# Substitutions in a minibinder against a LuxR C-terminal-related regulator

The target is a LuxR C-terminal-related transcriptional regulator from Escherichia.

Target sequence: MSNEQKTCYIRARIKEHDITAHAWISLSLTDAECDVLELLIKGYTVTQISRFRDRSPKTVSTQKYQIYKKLEIRNDTTFWLDFSLSPYVKIIFMHQNKSVNGVLPLHYK

Starting binder sequence: PSMELRLGLLTVGVKISQAAKHVKNPDIKETATRTGKETLDMGKDPNPKPSDEEIAQIIADSWAYIYELVDTADKEQ

Modelled complex:
């Protein structure tokens, strides 16, 4: 039957812009990678993520590298462009932080 | 405007604002920062002044602008 990859869903509040990101990742990211990706979306540095997750910066850098490689993100400068255009990512941004039921991801890249 | 247009404005507004952070040229950075905020504010406004057709054009122009900003910032590395 299905060899379909698990979907990682990220809901991340981006306080700087007063918006919420909703991202659906169709690749098999590990649970740790999914958590790290959420923090990257929120704008945290490797050092900050290291503190939040109680992991060495080396470990977090390796996780970030794997995320970038898997999602075809070139570097920090291109992150938002590449992330949004990745064939494995559906992302929308919402202002009112409402629950999303159903059908939104396919319309808003 | 339709929900789709508002979500489009928020999307490109975020990308402009984030790309601006990586630009070193101060005039380009200032313009991009202001443009990103204005675009986000437009997406947050339930009754923006531009028509739906004008908003659709703003979104399209914003994508071209995002590519230019990212390219500028990437080359400044």

All structures and binding outcomes described here are computed, not measured.

## Step 1: A73S

How does A73S stack up on predicted binding against the parent, meaning the best design so far?

Result: Far behind it. Binder Ala73, in helix 3, only grazes target Thr77, and with serine there the binder cannot be placed reliably on the target. Serine is more polar and less inclined to form a helix, but so light a contact does not explain so large a loss. The starting design remains the parent.

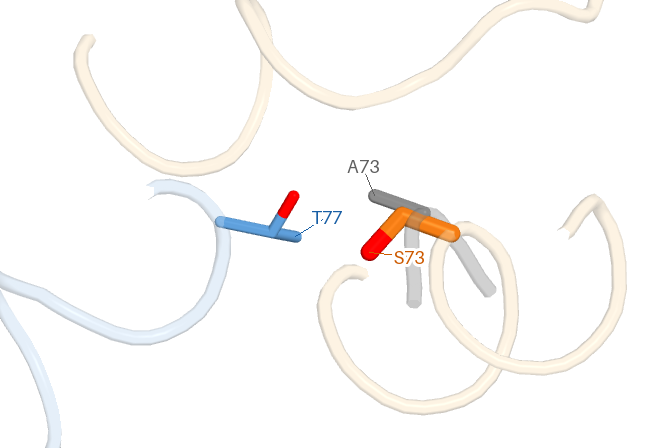
A73S overlaid on the parent's pose near target Thr77, with the old side chain gray, the new one orange and target residues blue. In every panel, a dashed line is a polar contact in that particular model; a bond that most other predictions lack is treated as absent in the text.

## Step 2: V70H

Is V70H predicted to make this a weaker binder?

Result: Yes, much weaker. Binder Val70, in helix 3, rests against target Thr78 and Leu81, whereas the histidine variant has no dependable bound arrangement. A bulky, polar ring probably fits poorly where a small hydrophobic side chain sits.

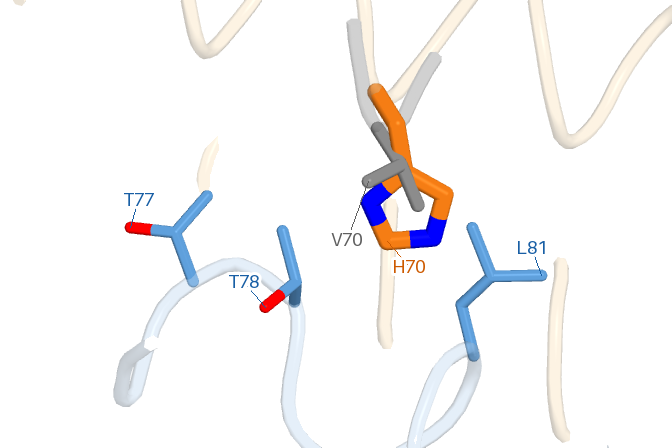
V70H with target Thr77, Thr78 and Leu81.

## Step 3: V70L

How does V70L affect the computed favorability of binding?

Result: It falls sharply. Leucine keeps the hydrophobic character that binder Val70 offers target Thr78 and Leu81, yet no convincing complex emerges. Taken with the histidine result, this suggests that size and shape matter here, and that being nonpolar is not enough.

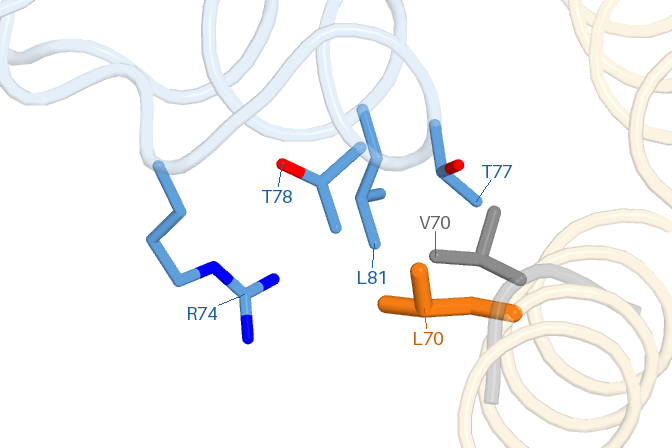
V70L overlaid on the parent's pose, with target Arg74, Thr77, Thr78 and Leu81.

## Step 4: L7I

Where does L7I stand against the parent on predicted binding?

Result: Ahead of it. In helix 1, binder Leu7 lies against target Met94 and Tyr108. Isoleucine keeps Met94 and trades Tyr108 for Ile92, while binder Lys15 gains contact with target Trp80. Isoleucine branches closer to the backbone, which may suit the hydrophobic surface that Ile92 and Met94 present on the target's strand. L7I is carried forward.

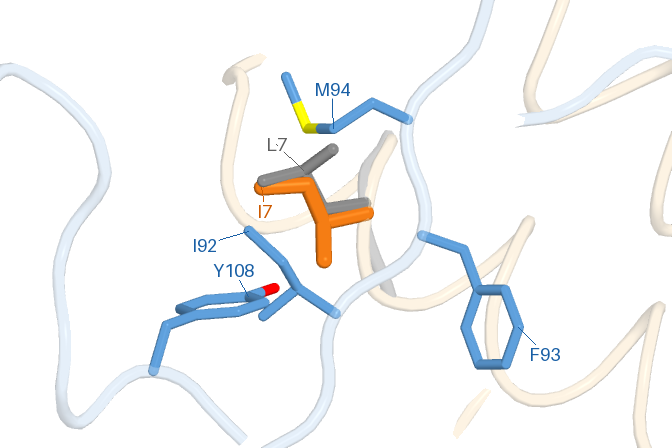
L7I with target Ile92, Phe93, Met94 and Tyr108.

## Step 5: L40E

Would L40E be expected to weaken binding?

Result: Yes, the prediction is weaker. Binder Leu40, in helix 2, leans on target His17. Glutamate keeps that contact and adds a hydrogen bond to it, and binder Tyr67 picks up target Leu85. The cost of partly shielding a carboxylate from water may outweigh these gains. The parent keeps Leu40.

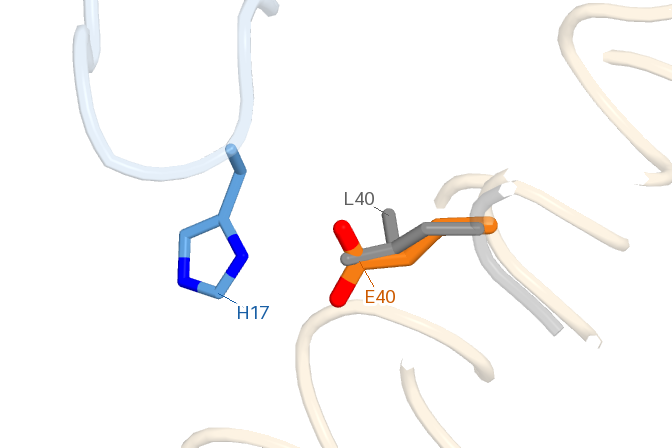
L40E beside target His17.

## Step 6: Y67R

What does Y67R do to the modelled favorability of binding?

Result: It drops steeply. Binder Tyr67, in helix 3, sits against target Leu81, but arginine finds no lasting partner, and binder Lys15 loses its contact with target Trp80. A flexible, charged side chain is probably a poor replacement for an aromatic ring beside a leucine.

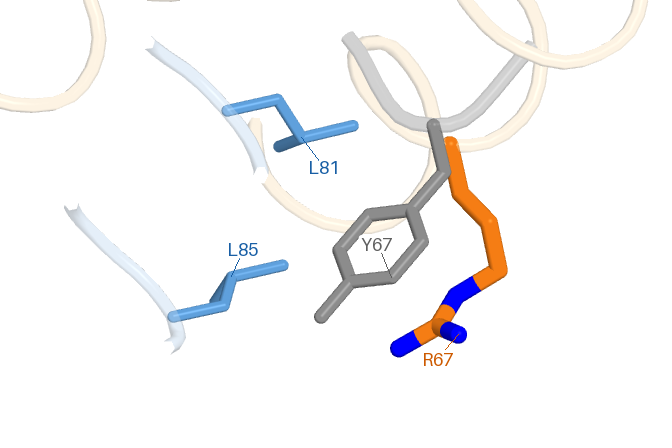
Y67R with target Leu81 and Leu85.

## Step 7: Y67T

How does Y67T compare with the parent on predicted binding?

Result: It comes in behind. The contact between binder Tyr67 and target Leu81 disappears, and threonine, probably too short to reach, makes no stable one in its place. Arginine and threonine both give up Leu81, which suggests that covering it is the tyrosine's contribution.

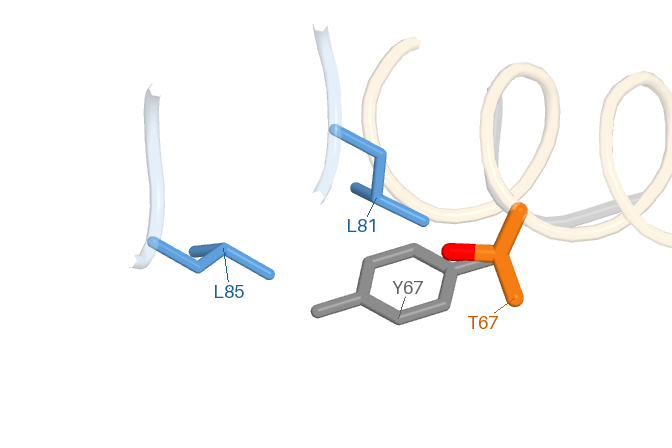
Y67T with target Leu81 and Leu85.

## Step 8: V70G

Does V70G make for a weaker binder in the prediction?

Result: Yes, by a wide margin. Glycine removes the binder side chain that meets target Thr78 and Leu81, and the binding mode becomes uncertain. It may also loosen helix 3. With both larger and smaller replacements faring badly, valine appears closely matched to this space.

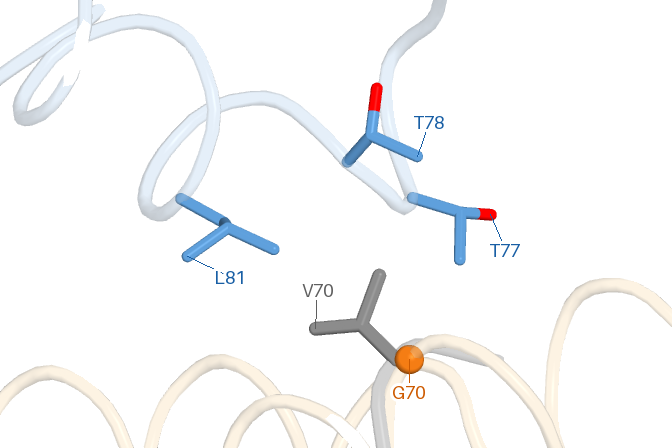
V70G overlaid on the parent's pose, with target Thr77, Thr78 and Leu81.

## Step 9: E4Y

How is the predicted thermodynamic favorability of binding affected by E4Y?

Result: It goes down a long way. Binder Glu4, in helix 1, touches target Tyr108 in the starting design but has no persistent contact in the current parent. The tyrosine variant yields no trustworthy placement on the target, and the contacts do not explain why.

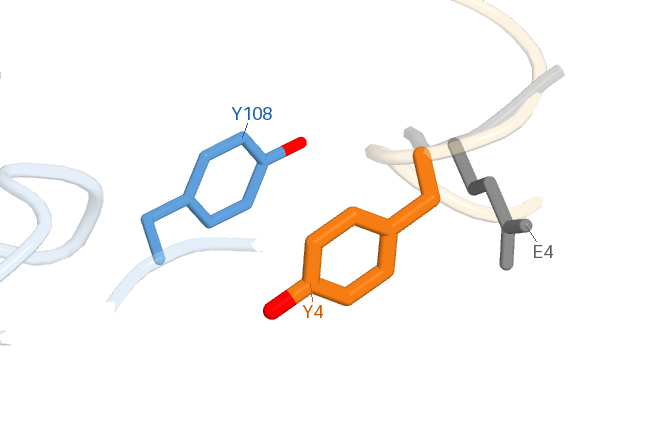
E4Y with target Tyr108.

## Step 10: T11W

How does T11W measure up to the parent on modelled binding?

Result: It falls far short. Binder Thr11, in helix 1, lies against target Phe93, and with tryptophan the complex is no longer well defined. Although aromatic rings often pair well, the likely problem is that an indole needs much more room than threonine occupies.

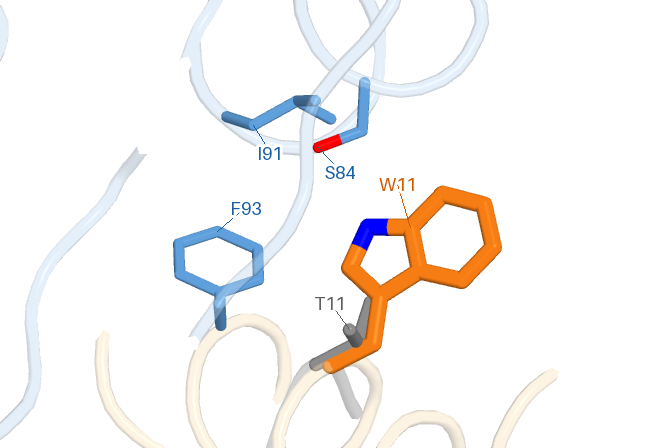
T11W with target Ser84, Ile91 and Phe93.

## Step 11: K44T

Is weaker binding predicted for K44T?

Result: Yes, far weaker. Binder Lys44, in helix 2, donates a hydrogen bond to the backbone of target His17 and lies along target His95. The threonine variant cannot be positioned with confidence. Its short side chain presumably lacks the reach for either interaction.

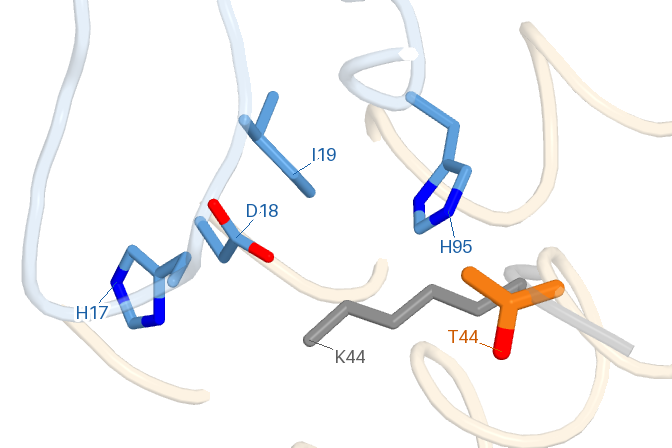
K44T with target His17, Asp18, Ile19 and His95.

## Step 12: D74L

What happens to the computed favorability of binding with D74L?

Result: It rises sharply. Binder Asp74, in helix 3, forms a hydrogen bond with target Asn75, whereas leucine settles against target Thr77 and Thr78. Hydrogen bonds also appear from binder His22 to the backbone of target Asp76, and from binder Gln77 to target Thr77.

Leucine plausibly covers the nonpolar parts of the threonines, and removing a negative charge near target Asp76 may help too. The parent becomes L7I/D74L.

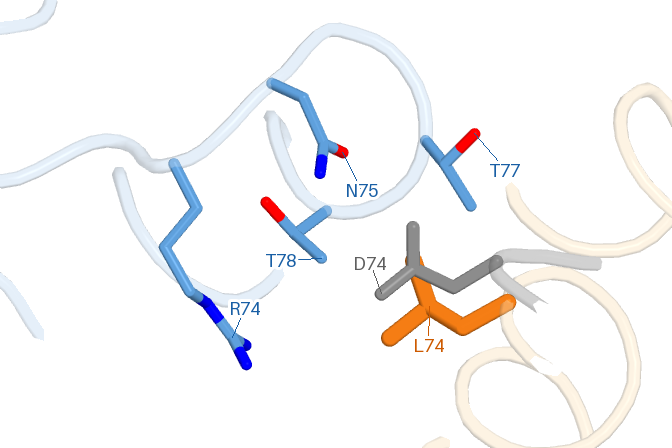
D74L with target Arg74, Asn75, Thr77 and Thr78.

## Step 13: L40I

How does L40I stack up against the parent on predicted binding?

Result: Far behind it. Isoleucine touches target His17 as binder Leu40 does, but binder Gln18 loses its hydrogen bond to that histidine. Binder Lys15 gains packing against target Ser84. The altered branching may disturb the fit around His17, where neither isoleucine nor glutamate matches leucine.

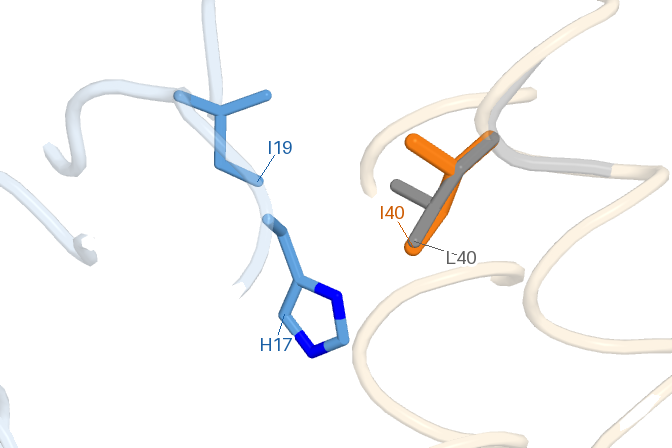
L40I with target His17 and Ile19.

## Step 14: K21T

Should K21T be expected to loosen the binder's hold on the target?

Result: Yes, predicted binding is much weaker. Binder Lys21, in helix 1, forms a salt bridge with target Glu16, while threonine makes no sustained contact. Target His17 also loses its packing with binder Val14 and its hydrogen bond with binder Gln18. New packing of binder Lys15 on target Ser84, and of binder Tyr67 on target Leu85, does not compensate. The charge pair may anchor this part of the interface.

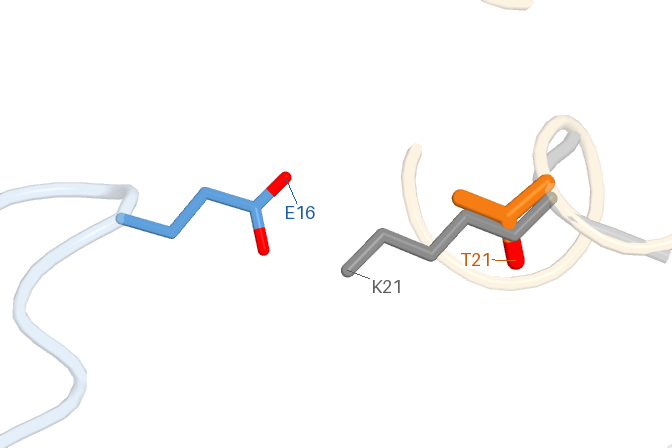
K21T with target Glu16.

## Step 15: V14T

How does the modelled favorability of binding respond to V14T?

Result: It goes down. Binder Val14, in helix 1, nestles among target His17, Ile19 and Phe93. Threonine retains Ile19 and Phe93 but loses His17. The side chains are similar in shape, so the penalty probably comes from putting a hydroxyl in place of a methyl group in largely nonpolar surroundings.

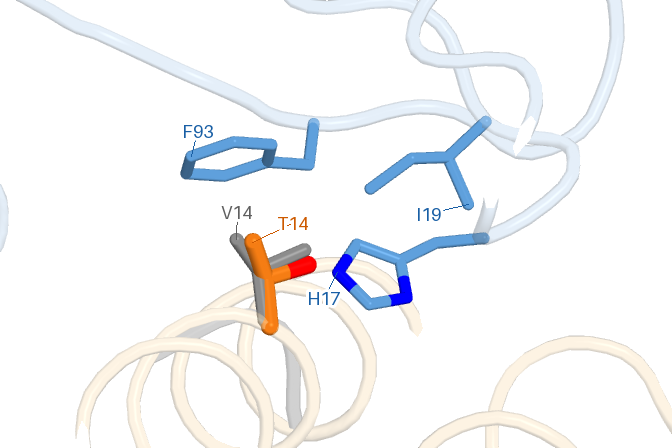
V14T with target His17, Ile19 and Phe93.

## Step 16: E4K

Where does E4K rank beside the parent on predicted binding?

Result: Far below it. Neither glutamate nor lysine at binder position 4 engages the target consistently, so the contacts offer no explanation. Glutamate near the start of a helix can stabilize it, which could account for both the lysine and tyrosine results, but this is conjecture.

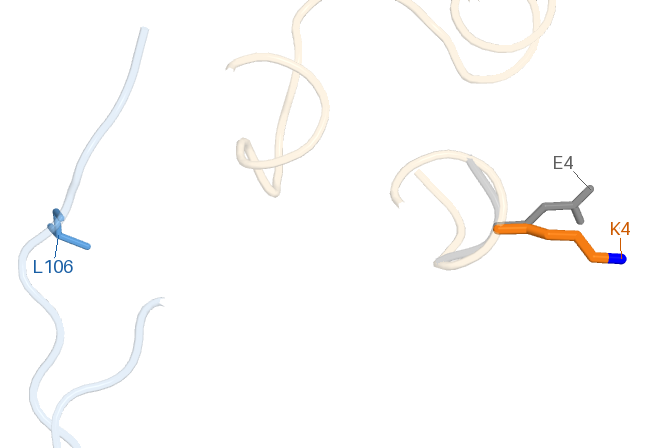
E4K with target Leu106.

## Step 17: K15L

Is K15L predicted to make this a weaker binder?

Result: No, a much stronger one. Binder Lys15, in helix 1, touches target Trp80 and forms a hydrogen bond with target Ser84. Leucine packs against both, and binder Trp63 gains target Leu85. Some contacts lapse: binder Leu10 with target His95, binder Val70 with target Thr78, and the hydrogen bond from binder His22 to the target's Asp76 backbone.

Leucine probably offers the tryptophan a hydrophobic partner without the cost of partly burying a charge. The parent becomes L7I/K15L/D74L.

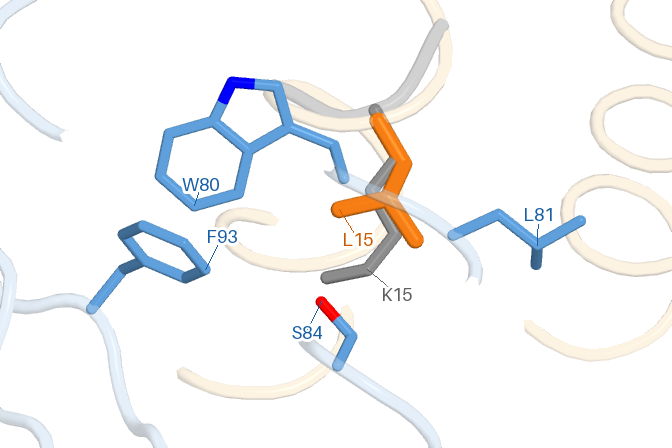
K15L with target Trp80, Leu81, Ser84 and Phe93.

## Step 18: Q18M

How does Q18M affect the computed favorability of binding?

Result: It is roughly unchanged. Binder Gln18, in helix 1, forms hydrogen bonds with target Glu16 and His17 and rests on target Trp80. Methionine gives up those bonds, keeps Trp80 and reaches target Ile14. Binder Leu10 gains target Ile19 and His95, and target His17 exchanges binder Val14 for binder Ser17. The added packing seems to balance the lost polar interactions, and the parent keeps Gln18.

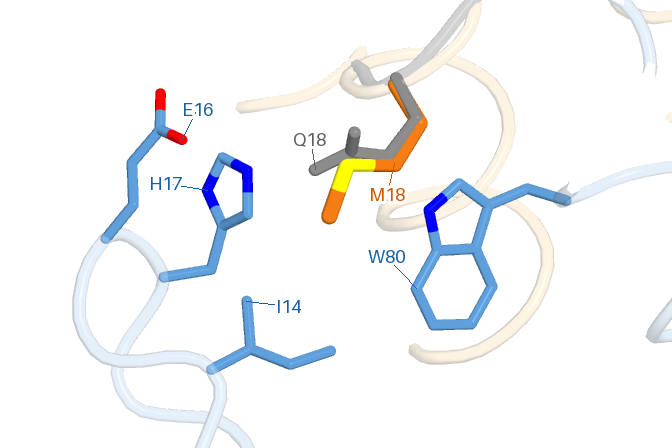
Q18M with target Ile14, Glu16, His17 and Trp80.

## The design carrying L7I/K15L/D74L

The best design in the series is L7I/K15L/D74L. Its predicted binding is far better than that of the starting design, and its interface is modelled with confidence.

Final binder sequence: PSMELRIGLLTVGVLISQAAKHVKNPDIKETATRTGKETLDMGKDPNPKPSDEEIAQIIADSWAYIYELVDTALKEQ

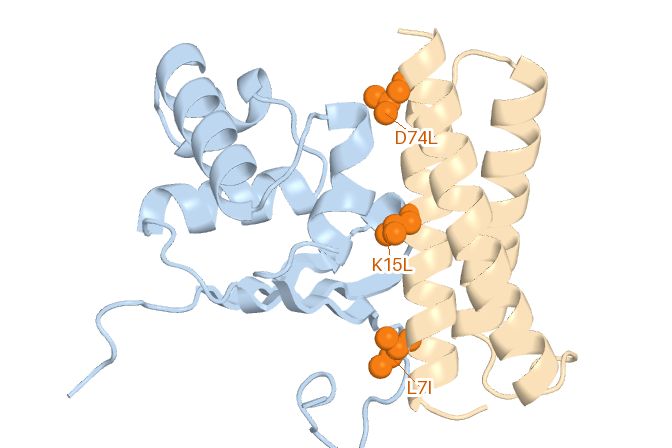
The whole final complex, with the target pale blue, the binder pale orange and the L7I/K15L/D74L side chains as orange spheres.

## What does this target want from a binder?

The predictions favor closely fitted hydrophobic side chains. On binder helix 1, Ile7, the small Thr11 and Val14 cover the target strand from Ile92 to Met94, and Leu15 meets target Trp80 and Ser84. On helix 3, Tyr67 and Val70 cover target Leu81, and Leu74 meets target Thr77 and Thr78. The largest predicted gains come from leucine replacing a charged residue at binder positions 15 and 74.

Around target Glu16 and His17, the predictions favor long, positive side chains at binder positions 21 and 44, with leucine at 40. Position 18 accepts glutamine or methionine about equally.

In the binder, they disfavor a bulky ring at 11, a hydroxyl at 14 or 73, loss of the aromatic ring at 67, and a change of size at 70. They also favor keeping Glu4, for unclear reasons. Even conservative swaps need care, since changing leucine to isoleucine improves predicted binding at position 7 and greatly reduces it at position 40.